# Binder design notes: ribosome-binding factor A (Bacteroidota)

Target, ribosome-binding factor A: MDASRLDRLERQVQKDLAEIFREIAQNQFRGIVFTVTRVRISPDLSIGRVNISLFPVKDKALVLDWIKEHGSLIKDRLVRKMKGSLRKVPDFYFYLDESVDAEAEIDRILKEGGDSPIK

Starting binder: SPENEALVARLESYLQIFENKYEAMREEAAATDDPVFKEMYEEEAERAERNIGKTERLIRRYQ

The structures are computer predictions, and the binding changes come from a model that scored those predicted interfaces; nothing here was measured.

## 1. E3Y and F18I

With E3Y and F18I in place, predicted binding fell, so the starting binder remained the best design so far. Both positions are in the binder's first helix. Glu3 had no lasting contact with the target, while Tyr3 hydrogen-bonded to the backbone of the target's Ser116 and rested against Pro117. Phe18 had been in contact with the target's Ser99, Ala102, Glu103 and Ile106; Ile18 kept only Ala102 and Glu103. The binder's Lys21 picked up a contact with Ser99. The smaller, non-aromatic side chain probably covered less of the target's helix, and the new contacts at position 3 did not make up for it.

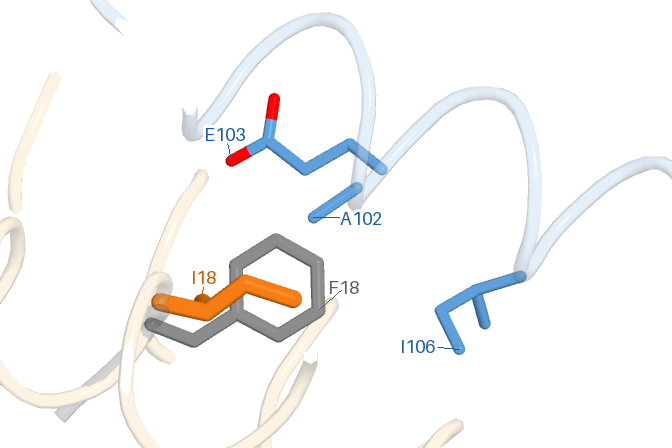
Close-up of F18I, with the old binder laid onto the new pose: old side chain gray, new one orange, and the target's Ala102, Glu103 and Ile106 blue. Dashes in these pictures mark polar contacts in a single prediction; some don't hold up in repeat predictions, and the text doesn't count them.

## 2. Y41D and Y62I

On the matter of Y41D and Y62I, predicted binding was unaffected, and neither replacement was carried forward. Both sit in the binder's second helix. Tyr41 had no steady partner on the target, whereas Asp41 formed a salt bridge with the target's Arg40, as opposite charges can. Tyr62 had only grazed the target's Asp115; Ile62 settled against Ile118 instead. Both positions therefore gained contacts on paper, and the contacts do not explain why the prediction failed to move.

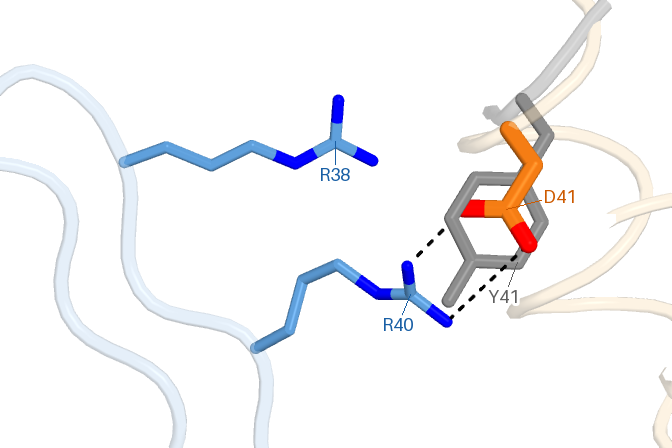
Close-up of Y41D, with the target's Arg38 and Arg40.

## 3. E3R, F18L and F37Q

For the variant with E3R, F18L and F37Q, predicted affinity for the target fell relative to the best design so far, which stayed in place. Before the change, Glu3 in the first helix was idle, Phe18 in the same helix lay against the target's Ser99, Ala102, Glu103 and Ile106, and Phe37 in the second helix covered Arg40. The model could not place this variant reliably, so its new contacts cannot be read. One possible reason is that two aromatic side chains were lost at once, but the three replacements were never separated here.

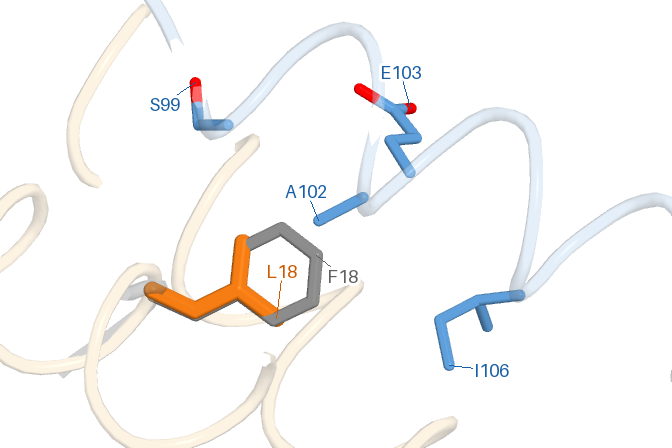
Close-up of F18L, with the variant laid onto the earlier design's pose, and the target's Ser99, Ala102, Glu103 and Ile106.

## 4. L7Y and R47K

L7Y and R47K together were predicted to render the binder more potent than the best design so far, and both were carried forward. Leu7, near the start of the first helix, had touched the target's Pro117; Tyr7 met Ile109 instead. In the second helix, Lys47 kept the salt bridge that Arg47 had made with the target's Glu103, as expected when one positive charge replaces another.

The whole binder also moved. Ile17 exchanged Glu98 for Thr37, Lys21 reached Ser53, Ala24 reached Thr35, and Phe18 let go of Ser99. With two replacements and a new pose, the gain cannot be assigned to either residue.

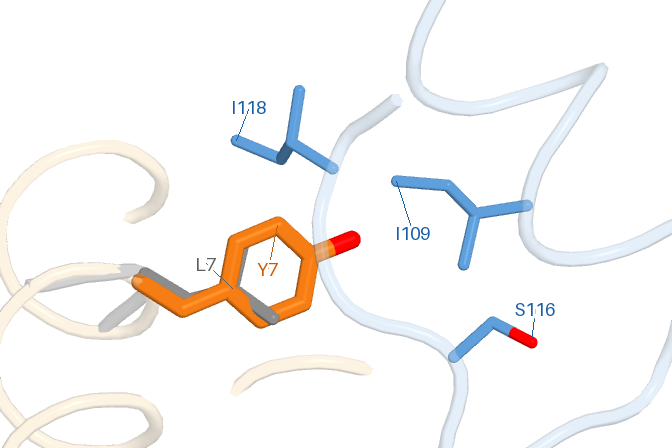
Close-up of L7Y, with the old binder laid onto the new pose, and the target's Ile109, Ser116 and Ile118.

## 5. Y14I and E28Q

With Y14I and E28Q in place, predicted binding stayed level, and the best design so far was kept. Both residues are in the first helix. Tyr14 had lain against the target's Ala102, Glu105 and Ile106; Ile14 kept the last two. Glu28 had paired with the target's Arg22 and touched Val33; the uncharged Gln28 kept only a hydrogen bond to Arg22.

Nearby, Ile17 gained Glu98 and Ala102 but lost Thr37, Phe18 regained Ser99, Ala24 lost Thr35, and Met25 lost Val33. Gains and losses may simply have balanced.

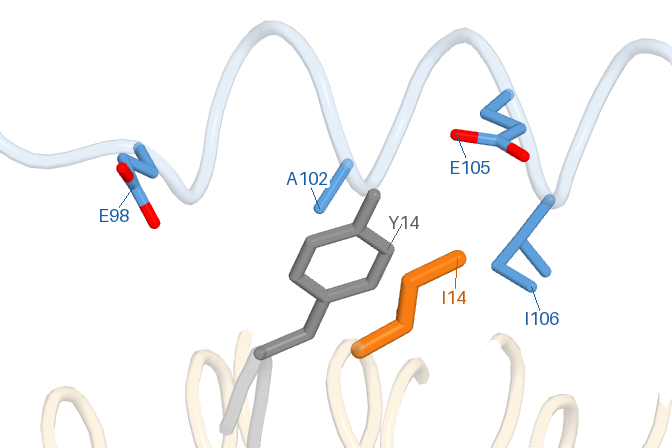
Close-up of Y14I, with the target's Glu98, Ala102, Glu105 and Ile106.

## 6. Y41L and K47R

On the matter of Y41L and K47R, predicted binding suffered, and neither was kept. Both are in the second helix. In the pose of the best design so far, Tyr41 hydrogen-bonded to the backbone of the target's Gly31 and lay against Val33 and Phe55. Leu41 did little more than brush Arg49. Arg47 still paired with the target's Glu103, but it also came near Arg38, which carries the same charge.

The binder shifted as well: Ile17 and Phe18 gained Glu98 and Ser99, while contacts with Thr37, Ser53 and Thr35 were lost. Leucine has no polar group with which to replace tyrosine's hydrogen bond, which may account for part of the drop.

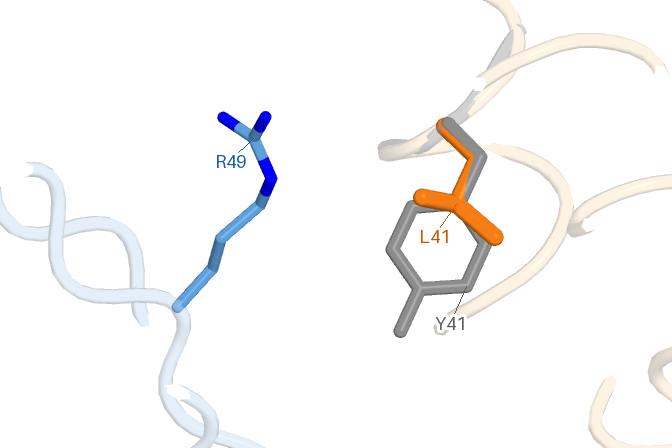
Close-up of Y41L, with the old binder laid onto the new pose, and the target's Arg49.

## 7. R10W and L58Y

For the variant with R10W and L58Y, predicted affinity for the target fell far below that of the best design so far, which was retained. Arg10, in the first helix, had no firm contact to lose. Leu58, in the second helix, sat among the target's Ile106, Ile109 and Leu110, a thoroughly nonpolar setting. No trustworthy pose came back for the variant, so the contacts of Trp10 and Tyr58 are unknown. Tyrosine is larger and more polar than leucine and may have suited that setting poorly, though Trp10 could equally have contributed.

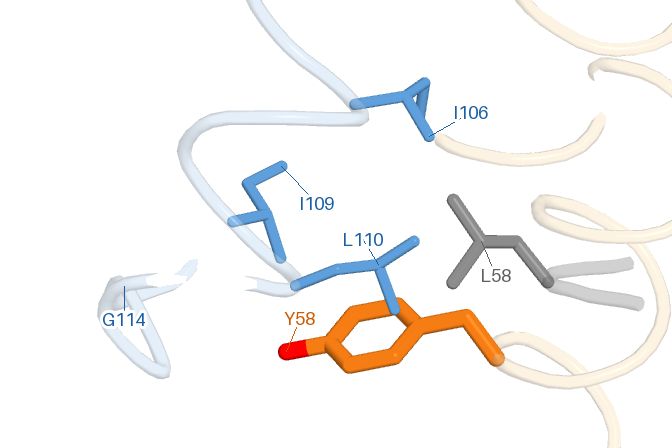
Close-up of L58Y, with the target's Ile106, Ile109, Leu110 and Gly114.

## 8. E28Q and E44D

E28Q and E44D together were predicted to render the binder far less potent than the best design so far, which went on unchanged. Glu28, late in the first helix, had paired with the target's Arg22 and touched Val33. Glu44, in the second helix, had lain against Phe55. The variant's placement was too uncertain to show what replaced these contacts.

E28Q had already appeared beside Y14I without a predicted loss. That hints at E44D, whose side chain is shorter, or at the combination, but does not settle it.

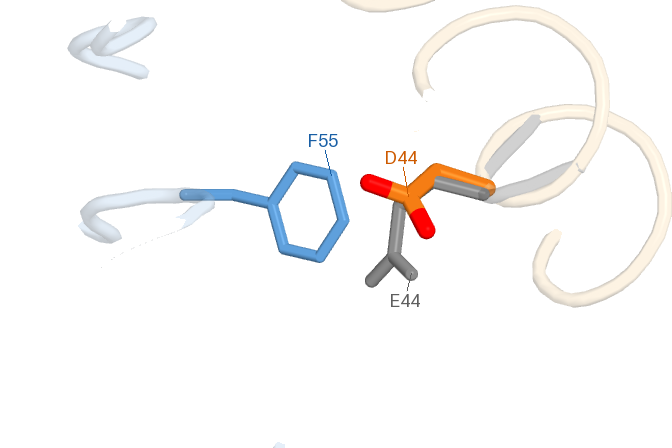
Close-up of E44D, with the variant laid onto the earlier design's pose, and the target's Phe55.

## 9. Y7L, E28D and R57F

With Y7L, E28D and R57F in place, predicted binding rose by a large margin, and all three were carried forward. Y7L restored the starting residue; Leu7 only skimmed the target's Ile109, where Tyr7 had made fuller contact. At the end of the first helix, Glu28 had paired with the target's Arg22, whereas Asp28 formed salt bridges with both Arg38 and Arg40. In the second helix, Arg57 had hardly met Leu110, and Phe57 lay squarely against it.

The binder moved again: Ile17 gained Glu98 and Ala102, Phe18 regained Ser99, and contacts with Thr37, Ser53 and Thr35 were lost. An acid facing two arginines is a plausible source of the gain, but no variant tested the three replacements singly.

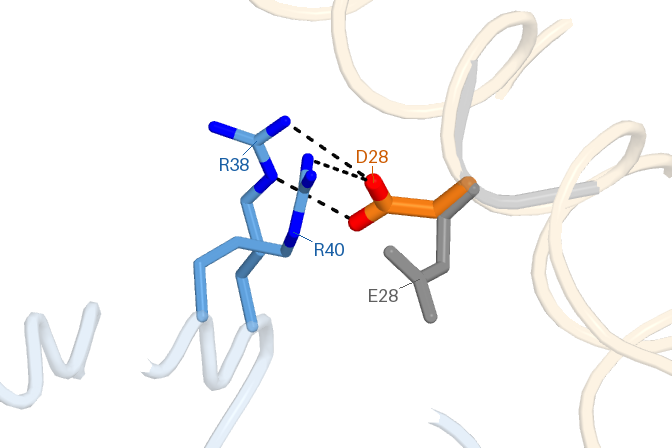
Close-up of E28D, with the old binder laid onto the new pose, and the target's Arg38 and Arg40.

## 10. F18D and D28G

On the matter of F18D and D28G, predicted binding suffered badly, and the best design so far was left as it was. Both lie in the first helix. Phe18 had covered the target's Ser99, Ala102, Glu103 and Ile106, but Asp18 was left with a faint touch on Ser99. Asp28 had held Arg38 and Arg40, and Gly28, with no side chain to offer, held nothing.

The pose changed too. Lys21 lost its salt bridge with the target's Asp97, and Ala24 and Met25 left Arg38 for Thr37, Thr35 and Phe55. A charged residue in place of a large nonpolar one probably hurt, but so might the loss of the acid at 28.

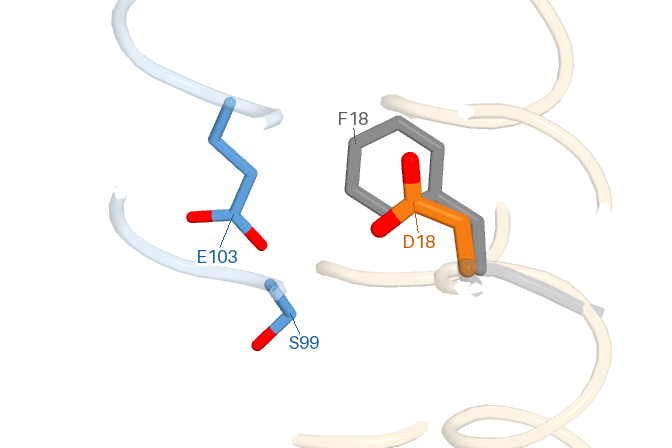
Close-up of F18D, with the old binder laid onto the new pose, and the target's Ser99 and Glu103.

## 11. D28N, F37P and T55I

For the variant with D28N, F37P and T55I, predicted affinity for the target fell relative to the best design so far, and none of the three was kept. Asn28 gave up the salt bridges with the target's Arg38 and Arg40 for hydrogen bonds to Arg22 and to the backbone of Phe34. At the start of the second helix, Phe37 had lain across the target's Arg11, Gln14 and Lys15; Pro37 made only slight contact with Val33. Further along, Ile55 kept Thr55's contact with Ile106.

In the shifted pose, Lys21 also lost its salt bridge with Asp97. Asparagine carries no charge to pair with the arginines, which may explain some of the loss.

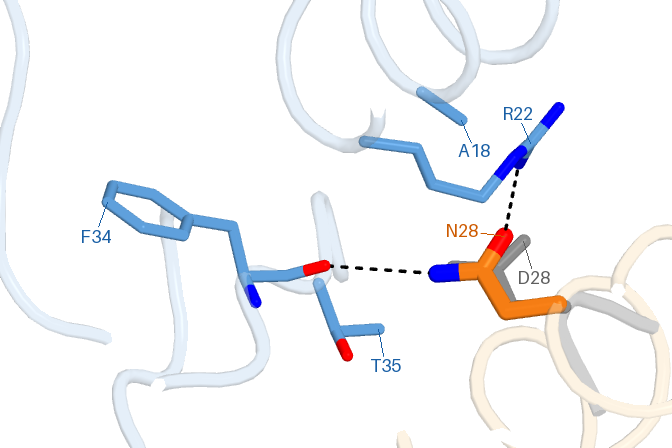
Close-up of D28N, with the old binder laid onto the new pose, and the target's Ala18, Arg22, Phe34 and Thr35.

## 12. L11I and E42Q

L11I and E42Q together were predicted to render the binder more potent than the best design so far, and both were carried forward. Leu11, in the first helix, had only lightly met the target's Ile106 and Ile109; Ile11 made firmer contact with Ile109. Position 42, in the second helix, had no steady contact with the target before or after. The closer nonpolar contact at 11 may have helped, though the pair was not tested apart.

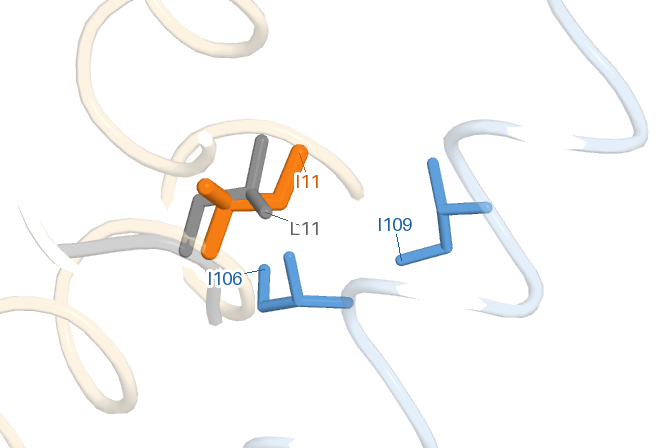
Close-up of L11I, with the target's Ile106 and Ile109.

## 13. Y14L and D28E

With Y14L and D28E in place, predicted binding fell by a large margin, and the best design so far stood. Leu14 still met the target's Ala102, Glu105 and Ile106, just as Tyr14 had. Glu28 changed partners: it touched Thr35 and lost the salt bridges that Asp28 had made with Arg38 and Arg40.

The neighboring Glu27 also lost its salt bridge with Arg38, and Ala24 and Met25 moved off that arginine, while Arg10 gained a salt bridge with Glu105. Glutamate has the same charge as aspartate but a longer side chain, and that extra length may have disturbed the pairing.

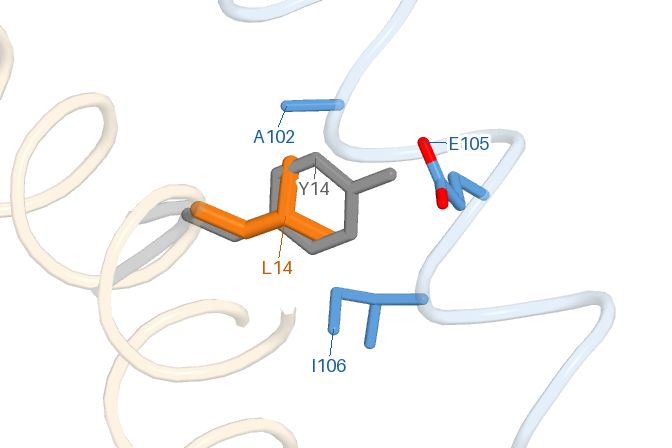
Close-up of Y14L, with the old binder laid onto the new pose, and the target's Ala102, Glu105 and Ile106.

## 14. K21H and E27D

On the matter of K21H and E27D, predicted binding suffered heavily, and neither was adopted. Both are in the first helix. Lys21 had formed a salt bridge with the target's Asp97 and a hydrogen bond to Ser99; His21 merely rested against Ser99. Glu27 had paired with Arg38 and Arg40, but the shorter Asp27 made no steady contact. Ala24 and Asp28 also lost their packing against Arg38, and Asp34 its contact with Arg11. The loss of charge pairing at both positions is a likely cause, with the shares unknown.

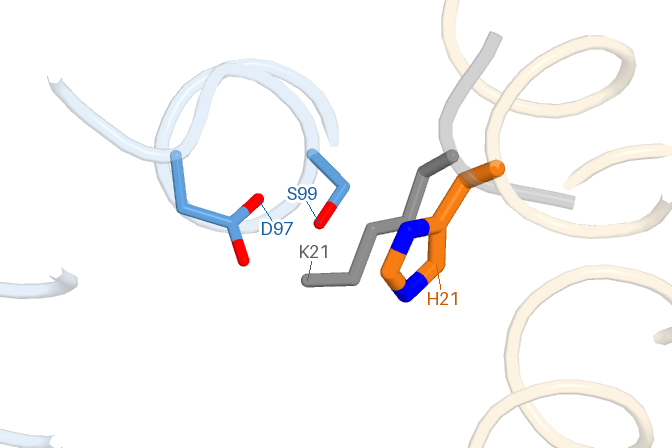
Close-up of K21H, with the target's Asp97 and Ser99.

## 15. F18L and F37I

For the variant with F18L and F37I, predicted affinity for the target fell far below that of the best design so far, which was kept. Phe18 had lain against the target's Ala102, Glu103 and Ile106, and Phe37 against Arg11, Gln14 and Lys15. The predicted complex was not dependable enough to show where Leu18 and Ile37 went. Both replacements are nonpolar but smaller and without a ring, so greasiness alone may not be enough at these positions.

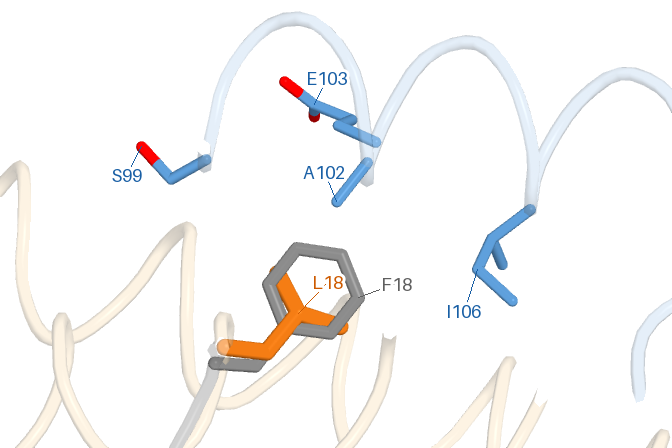
Close-up of F18L, with the variant laid onto the earlier design's pose, and the target's Ser99, Ala102, Glu103 and Ile106.

## 16. D28W and D34Q

D28W and D34Q together were predicted to render the binder far less potent than the best design so far, and neither was kept. Trp28 turned to the target's Tyr95, abandoning Arg38 and Arg40. Asp34, in the loop between the helices, had touched Arg11; Gln34 had only a passing contact with Ser42.

Glu27 lost its salt bridge with Arg38, and Ala24 and Met25 lost their contacts there, while Lys47 gained a salt bridge with Glu103. Tryptophan has no negative charge to offer the arginines, which probably mattered.

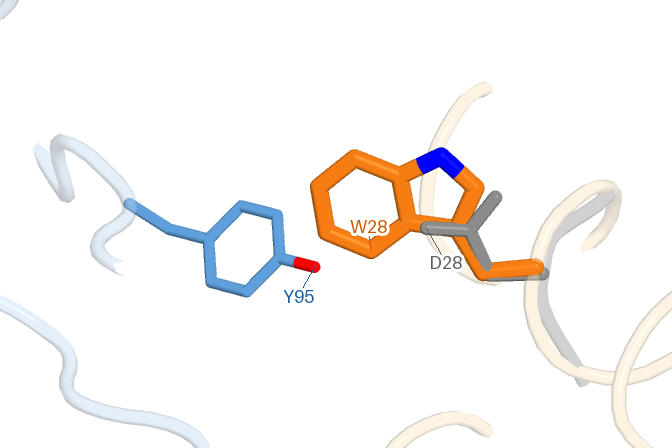
Close-up of D28W, with the old binder laid onto the new pose, and the target's Tyr95.

## The final design

The best design overall was the L11I and E42Q variant, predicted to bind far more strongly than the starting binder. It differs from the start by L11I, E28D, E42Q, R47K and R57F.

Final binder: SPENEALVARIESYLQIFENKYEAMREDAAATDDPVFKEMYQEEAEKAERNIGKTEFLIRRYQ

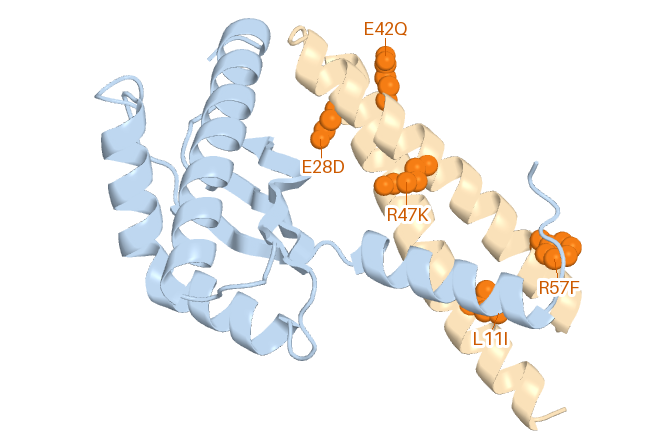
The whole final complex, with the target pale blue, the binder pale orange, and the side chains that differ from the start shown as orange spheres.

## What this target wants from a binder

The predictions favor a nonpolar face on the binder against the target's Ala102, Ile106, Ile109 and Leu110. Phe18 is central: isoleucine, leucine and aspartate there all came with predicted losses, though always beside other replacements. Leu58, Ile11 and Phe57 extend this face. Tyr14 belongs to it too, but its need for an aromatic ring is unproven, since isoleucine there came with no predicted change in an earlier pose.

The second requirement is negative charge facing the target's Arg38 and Arg40. Asp28 and Glu27 supply it. Once Asp28 was in place, glycine, asparagine, glutamate and tryptophan each accompanied a loss, so both charge and length seem to matter. Lys21 answers the target's Asp97 with the opposite charge, and histidine looked like a poor substitute.

Phe37, over Arg11, Gln14 and Lys15, is best left aromatic; glutamine, proline and isoleucine all appeared in weaker variants. Tyr41 can offer both a ring and a hydrogen bond, and leucine there looked unfavorable.

What the predictions advise against is shrinking or charging position 18, removing the acid at 28, and putting a bulkier, more polar residue at 58. Because every variant combined replacements, these remain leanings rather than isolated effects.